# Reshaping a nanobody's interface with a thioredoxin family protein

The target was a thioredoxin family protein from Gammaproteobacteria.

Target sequence: MTRTLTVYSRTGCHLCEQLLAQLAHLDLPDDVSLVTVDVDTDPALRARFDVDVPVVALDDEILCCHFLDETALRQALNDG

Starting nanobody, numbered sequentially along the chain: EVQLVESGGGVVQPGRSLRLSCAASGFSISKYDMHWVRQAPGKGLEWIGNIFDDGDTNYNPSLKSLVTISRDDSTNTLYLQMNSLRAEDTAIYYCARPKNKNVITTGPIELLVYWGKGTLVTVSS

All structures and binding effects described here were computed, not measured.

## The strand edge and the neighbouring loop

As a result of N102Y, much of the predicted affinity was lost. In the binder's CDR3 loop, Asn102 had hydrogen-bonded to the backbone of target Asp30, rested against Ser33 and paired backbone to backbone with Leu34. Tyrosine merely leaned on Leu34, suggesting that the bulky ring could not fit where the small amide had.

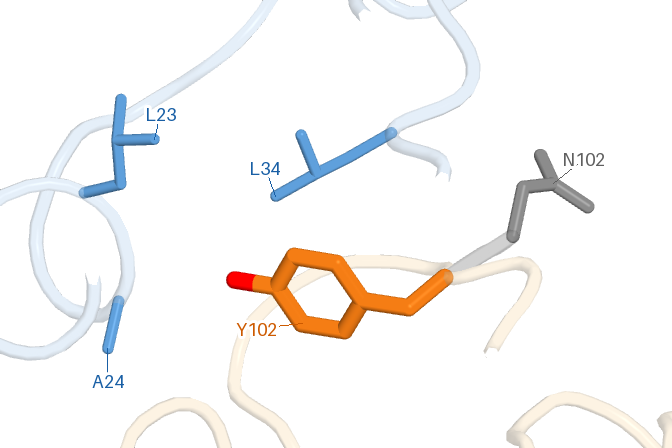
N102Y near target Leu23, Ala24 and Leu34, with the old binder laid onto the new pose (old side chain gray, new orange, target residues blue). Throughout, dashed lines are the polar contacts of just the one model drawn; the text counts only contacts that most of the models share.

With K99R/V103Y, modelled binding dropped. Arg99 kept lysine's salt bridge to target Asp27 but not its hydrogen bond to the His25 backbone. Tyr103 touched target Leu34 as valine had, while binder Ile104 lost its backbone bond to target Thr36. Either change could have been responsible.

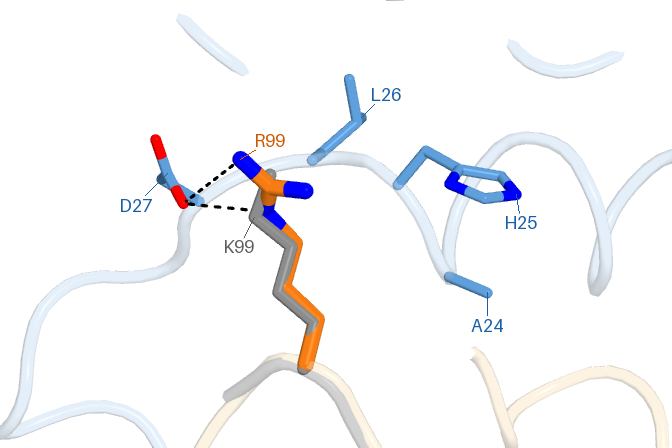
K99R beside target Ala24, His25, Leu26 and Asp27.

## The helix and its flanks

Variant E110Q behaved in the prediction much like the starting sequence, which remained the working design. Glutamine covered target Glu17, Leu20 and Ala21 as glutamate had, without placing a negative charge beside Glu17. Binder Thr105 also stopped nestling against target Thr36. Relieving the apparent repulsion brought no net benefit.

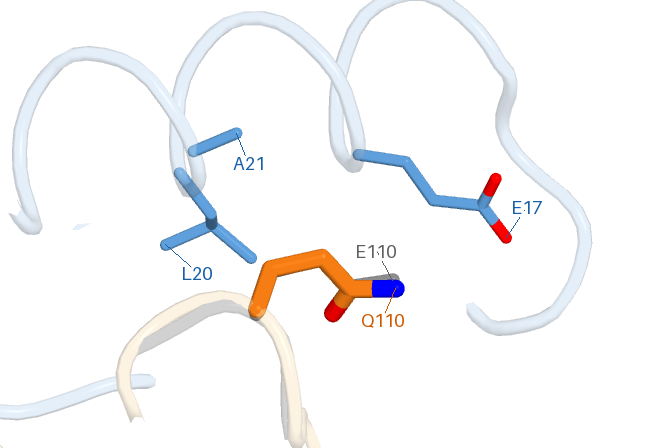
E110Q beside target Glu17, Leu20 and Ala21.

Upon K99T/T105Q, the complex was predicted to form far less readily. Lys99 had engaged target His25 and Asp27, and Thr105 had hydrogen-bonded to target Thr36. The variant could not be placed reliably, so its contacts are unknown, though a short, neutral threonine cannot replace a salt bridge.

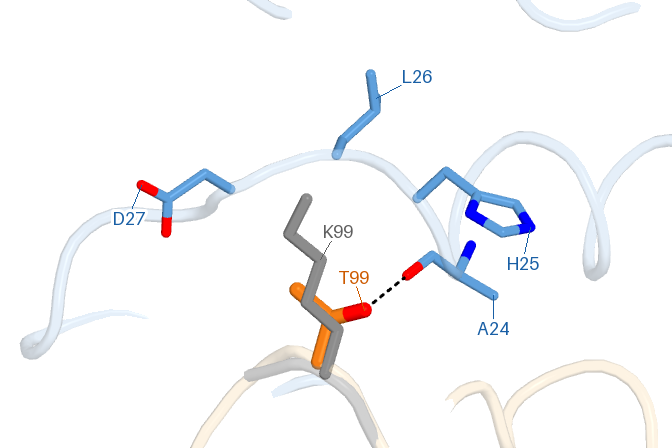
K99T with target Ala24, His25, Leu26 and Asp27.

Predicted affinity after I104L/L111G was sharply reduced, again without a trustworthy pose. Ile104 had run along target Leu34 to Thr36, while Leu111 had covered target Leu20, Ala24 and Leu34. Glycine may have left that hydrophobic patch bare and loosened the loop, but its effect was not isolated.

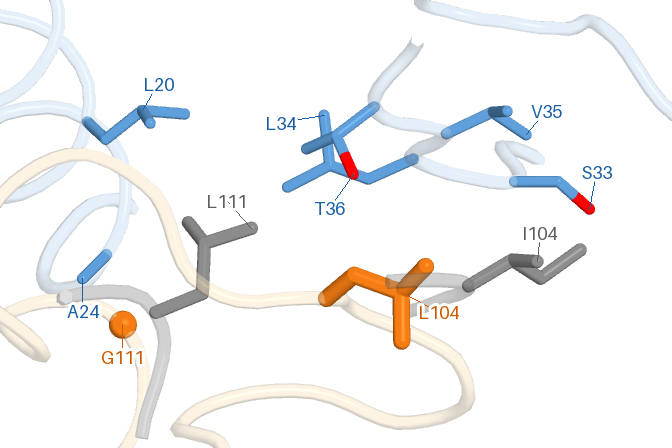
I104L/L111G laid onto the earlier design's pose, near target Leu20, Ala24 and Ser33 to Thr36.

## Between loop, strand and helix

As a result of N100M/I104T, computed affinity fell. Asn100 had hydrogen-bonded to the backbones of target Leu26 and Leu28, whereas methionine offered only nonpolar contact with Leu28 and Leu34. Thr104 bonded to target Leu34 but gave up isoleucine's contacts with Val35 and Thr36. New hydrogen bonds from binder Asn102 and Thr105 apparently did not compensate.

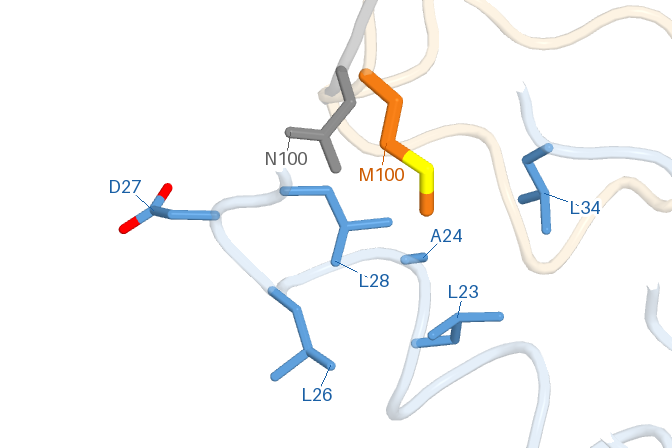
N100M among target Leu26, Asp27, Leu28 and Leu34.

When K99S/I104L was tried, binding declined in the model. Ser99 reached the backbone of target Ala24 but lacked lysine's links to His25 and Asp27, and neighbouring Asn100 let go of target Leu28. Leu104 retained only the backbone pairing with target Leu34. A looser hold on either the loop or the strand could explain the decline.

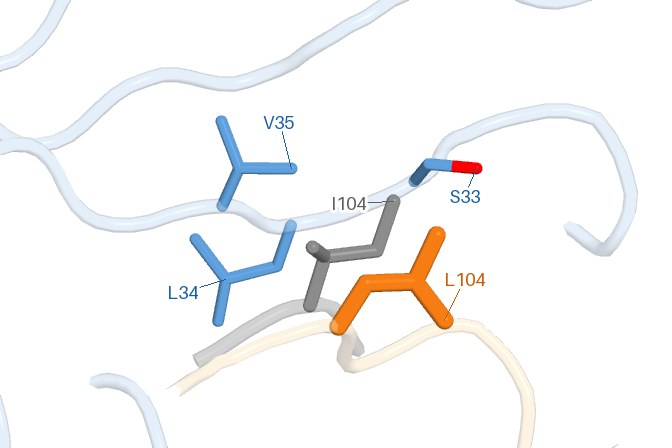
I104L alongside target Ser33, Leu34 and Val35.

Variant V103I/E110A was predicted to be a severely compromised binder. Ile103 touched target Leu34 just as valine had, but Ala110 reached only target Leu20, leaving Glu17 and Ala21. Binder Ile104 also lost its bond to target Thr36. Since glutamine had been tolerated at 110, side-chain reach may matter more there than charge, although V103I could share the blame.

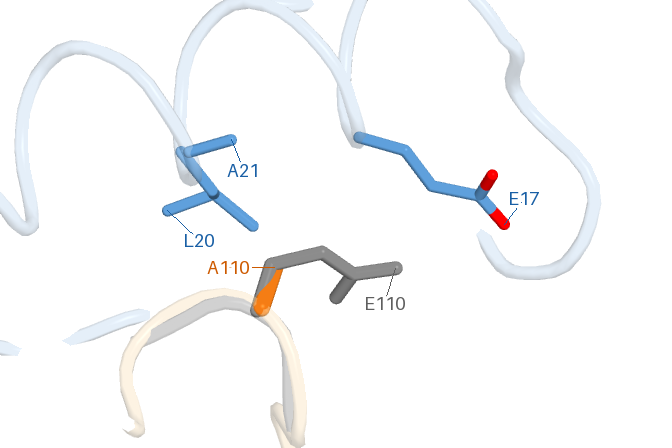
E110A facing target Glu17, Leu20 and Ala21.

Upon I104R, the complex was expected to form more readily, and this variant became the working design. Arg104 kept the backbone pairing with target Leu34 while losing isoleucine's contacts with Val35 and Thr36, and the backbone of binder Asn102 gained a hydrogen bond to target Ser33. Arginine formed no salt bridge, and these contacts do not readily explain the gain.

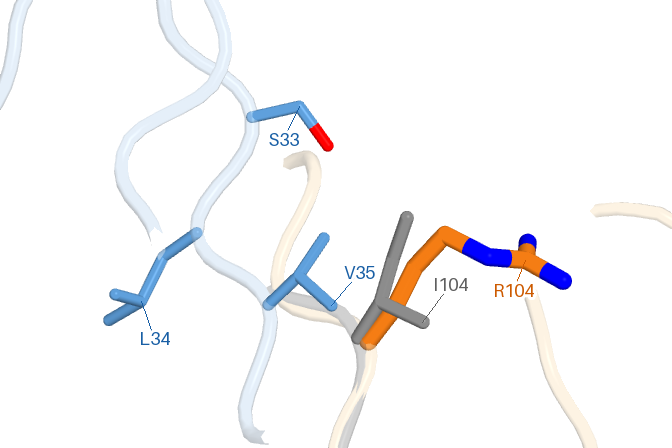
I104R alongside target Ser33, Leu34 and Val35.

## Around target Leu20 and the adjacent strands

Computed affinity after K101N/E110V was greatly reduced, and no dependable arrangement of the complex emerged. Lys101 had only grazed target Val32, whereas Glu110 had lain across target Glu17, Leu20 and Ala21. Short, branched valine may suit that helix surface poorly, though an effect of Asn101 on the loop cannot be excluded.

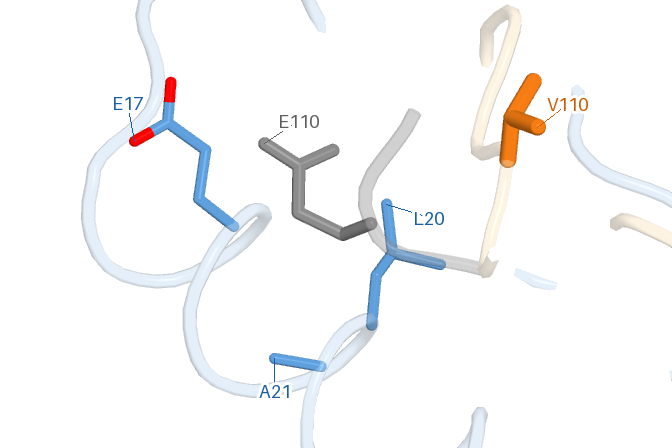
E110V laid onto the earlier design's pose, near target Glu17, Leu20 and Ala21.

As a result of P108R/L111T, predicted affinity was gained, and both changes joined I104R in the working design. Pro108 had only brushed target Leu20 and Thr36; arginine settled against Leu20 and hydrogen-bonded to Ser9. The smaller Thr111 kept target Leu20 and Ala24 but released Leu34.

Nearby, binder Thr105 traded its hydrogen bond to target Thr36 for contact with Leu34 and Val35, and the charge of binder Glu110 no longer sat close to target Glu17. The benefit may have come from this wider rearrangement, and neither change can be credited alone.

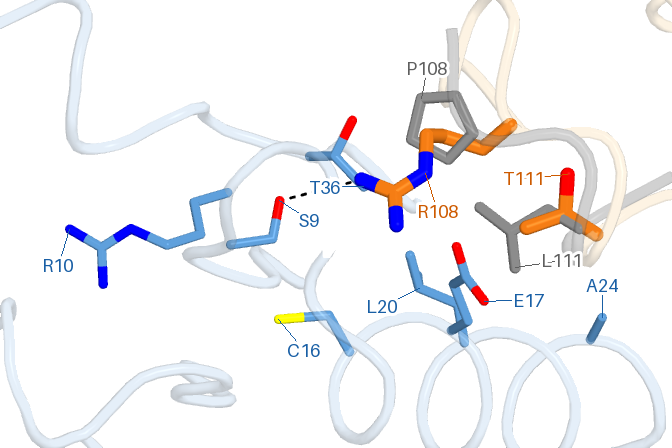
P108R/L111T with target Ser9, Arg10, Glu17, Leu20, Ala24 and Thr36.

With T105F, modelled binding dropped steeply. Phenylalanine kept threonine's contacts with target Leu34, Val35 and Thr36 and added Leu20. However, binder Asn100, Glu110 and Val113 lost their packing against target Asp27, Leu20 and Ala24, respectively. The large ring probably won its extra contact by displacing other parts of CDR3.

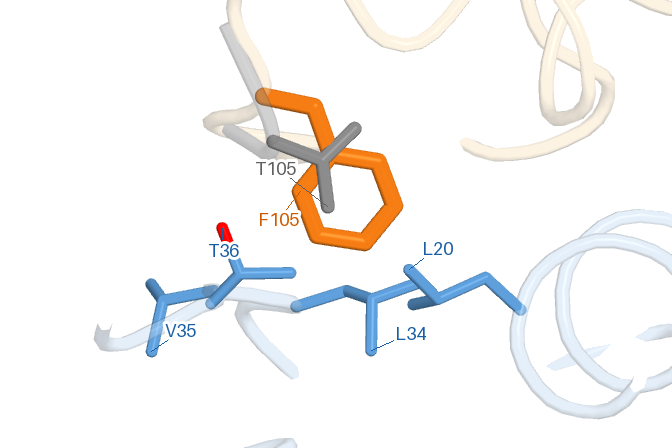
T105F among target Leu20, Leu34, Val35 and Thr36.

Variant D33G/T105V behaved as an improved binder in the prediction, and both changes were carried forward. Valine, similar in size to threonine but without its hydroxyl, lay against the same target residues, Leu34 to Thr36. Binder Arg108 gained a hydrogen bond to the backbone of target Arg10. A compact nonpolar group plausibly suited this largely hydrophobic spot. Binder position 33, in CDR1, made no steady target contact before or after, but may have helped indirectly.

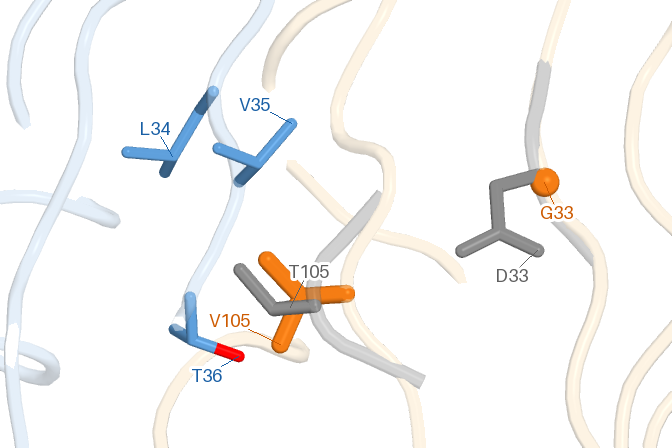
D33G/T105V with target Leu34, Val35 and Thr36.

## The loop around target Asp27

Upon N100L/R108G, the complex was predicted to form much less readily, and its geometry was uncertain. Asn100 had bonded to the backbones of target Leu26 and Leu28, and Arg108 to target Ser9 and Arg10. Neither replacement can make side-chain hydrogen bonds, so two separate attachment points may have weakened together.

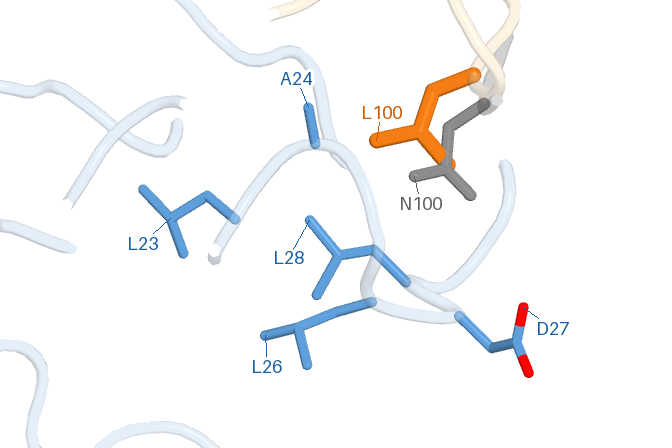
N100L near target Ala24, Leu26, Asp27 and Leu28.

Expected affinity after K99L/N100Q was far lower. Leu99 still touched target His25 but had neither the hydrogen bond to it nor the Asp27 salt bridge. Gln100, one carbon longer than asparagine, kept the bond to target Leu28 and exchanged Leu26 for Asp27. Binder Asn102 shifted its bonding from target Asp30 to Pro29 and Val32. This loop seems to require a particular geometry, beyond simply having polar partners.

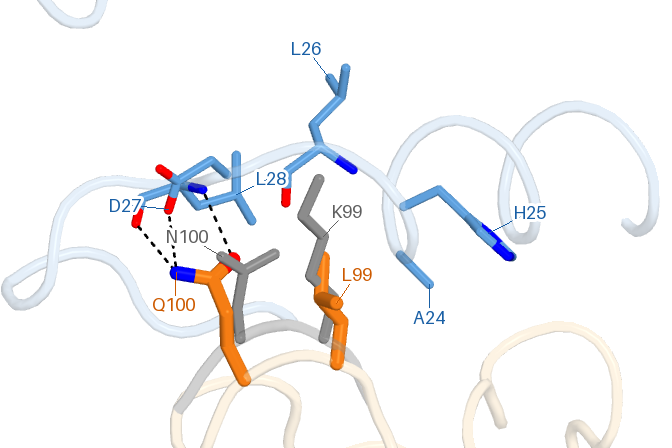
K99L/N100Q along target Ala24 to Leu28.

## The strands and the surfaces beside them

As a result of R104Y/E110F, affinity was lost in the model. Tyr104 preserved the contacts that arginine by now made with target Leu34 and Val35, and added Ser33. Phe110, however, only skimmed target Ala21 and His25, abandoning glutamate's seat on Glu17 and Leu20. Binder Arg108 gained a salt bridge with target Glu17 but lost its bond to Arg10. Poorer coverage of the helix is a plausible cause.

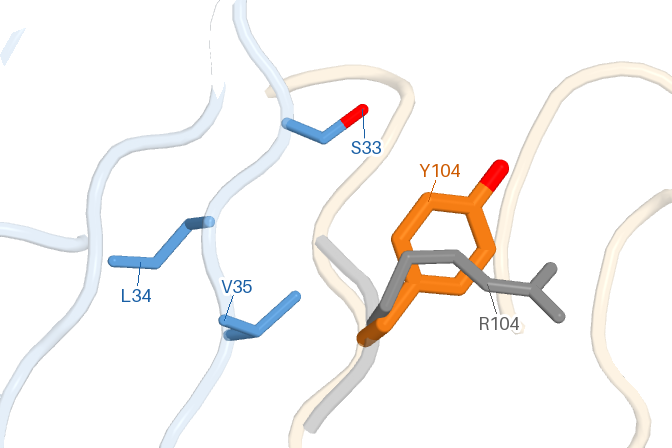
R104Y alongside target Ser33, Leu34 and Val35.

When R104K/R108P was tried, predicted binding fell sharply. Lys104 reproduced arginine's contacts with target Leu34 and Val35, whereas Pro108 lost the bonds to target Ser9 and Arg10 and scarcely reached Leu20. Binder Thr111 also left Leu20, and the charge of binder Glu110 again approached target Glu17. The contacts point toward proline, although the two changes were not separated.

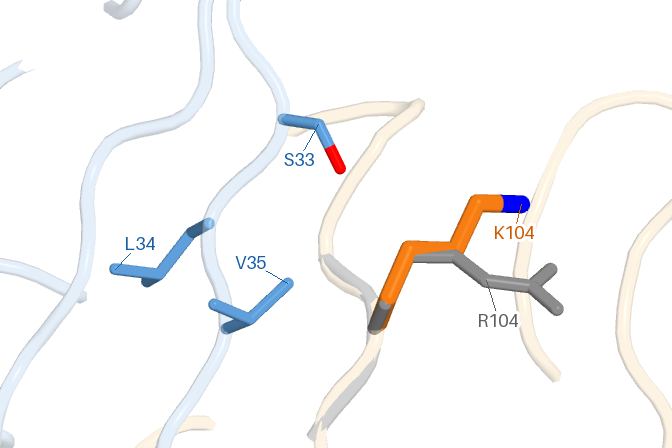
R104K alongside target Ser33, Leu34 and Val35.

Variant R108K was computed to bind about as well as the working design, which kept its arginine. Lysine stayed against target Leu20 but made neither hydrogen bond to Ser9 or Arg10, and binder Glu110 sat near the like charge of target Glu17. Those bonds therefore looked dispensable; a long, positive side chain reaching Leu20 may be what counted.

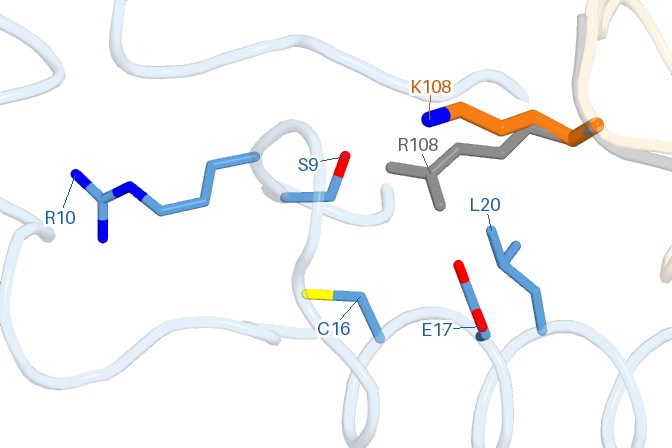
R108K near target Ser9, Arg10, Glu17 and Leu20.

Upon N100I/R108Q, the modelled complex formed far less readily, with no reliable placement of the binder. Isoleucine could not supply Asn100's side-chain bonds to target Leu26 and Leu28, and glutamine removed the positive charge from the side chain that had lain against target Leu20. Either loss might account for the result.

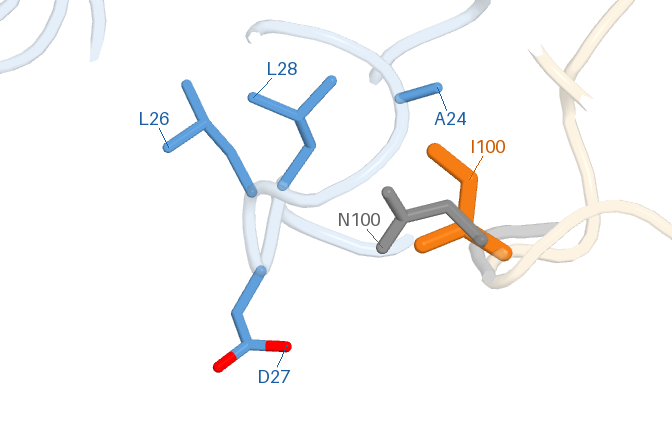
N100I near target Ala24, Leu26, Asp27 and Leu28.

## The whole interface

The best design combined D33G/I104R/T105V/P108R/L111T. It was predicted to bind far better than the starting nanobody, with a confidently modelled interface.

Final sequence: EVQLVESGGGVVQPGRSLRLSCAASGFSISKYGMHWVRQAPGKGLEWIGNIFDDGDTNYNPSLKSLVTISRDDSTNTLYLQMNSLRAEDTAIYYCARPKNKNVRVTGRIETLVYWGKGTLVTVSS

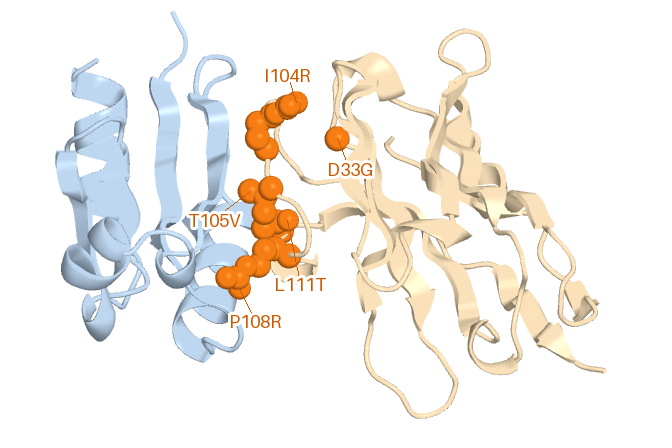
The final complex, with the target pale blue, the binder pale orange and side chains that differ from the start as orange spheres.

The predictions favored a CDR3 that spanned the target's loop, strand edge and helix. At the loop, they favored Lys99 to engage target His25 and Asp27, and the short amides of Asn100 and Asn102 to bond to the target backbone. Every variant replacing one of these fared worse, though only position 102 was changed alone.

Along the strand, they favored backbone pairing with target Leu34, arginine at binder position 104 and a compact valine at 105, which arrived together with Gly33. Around target Leu20, they favored arginine or lysine at binder position 108 alongside Thr111, and glutamate at 110, where glutamine did about as well in the starting design. Binder Val113, never varied, covered target Ala24 and His25.

The predictions argued most directly against aromatic bulk at binder positions 102 and 105. With less certainty, because these changes came in pairs, they also argued against neutral residues at 99, hydrophobic ones at 100, short or aromatic ones at 110, glycine at 111 and giving up the long, positive side chain at 108.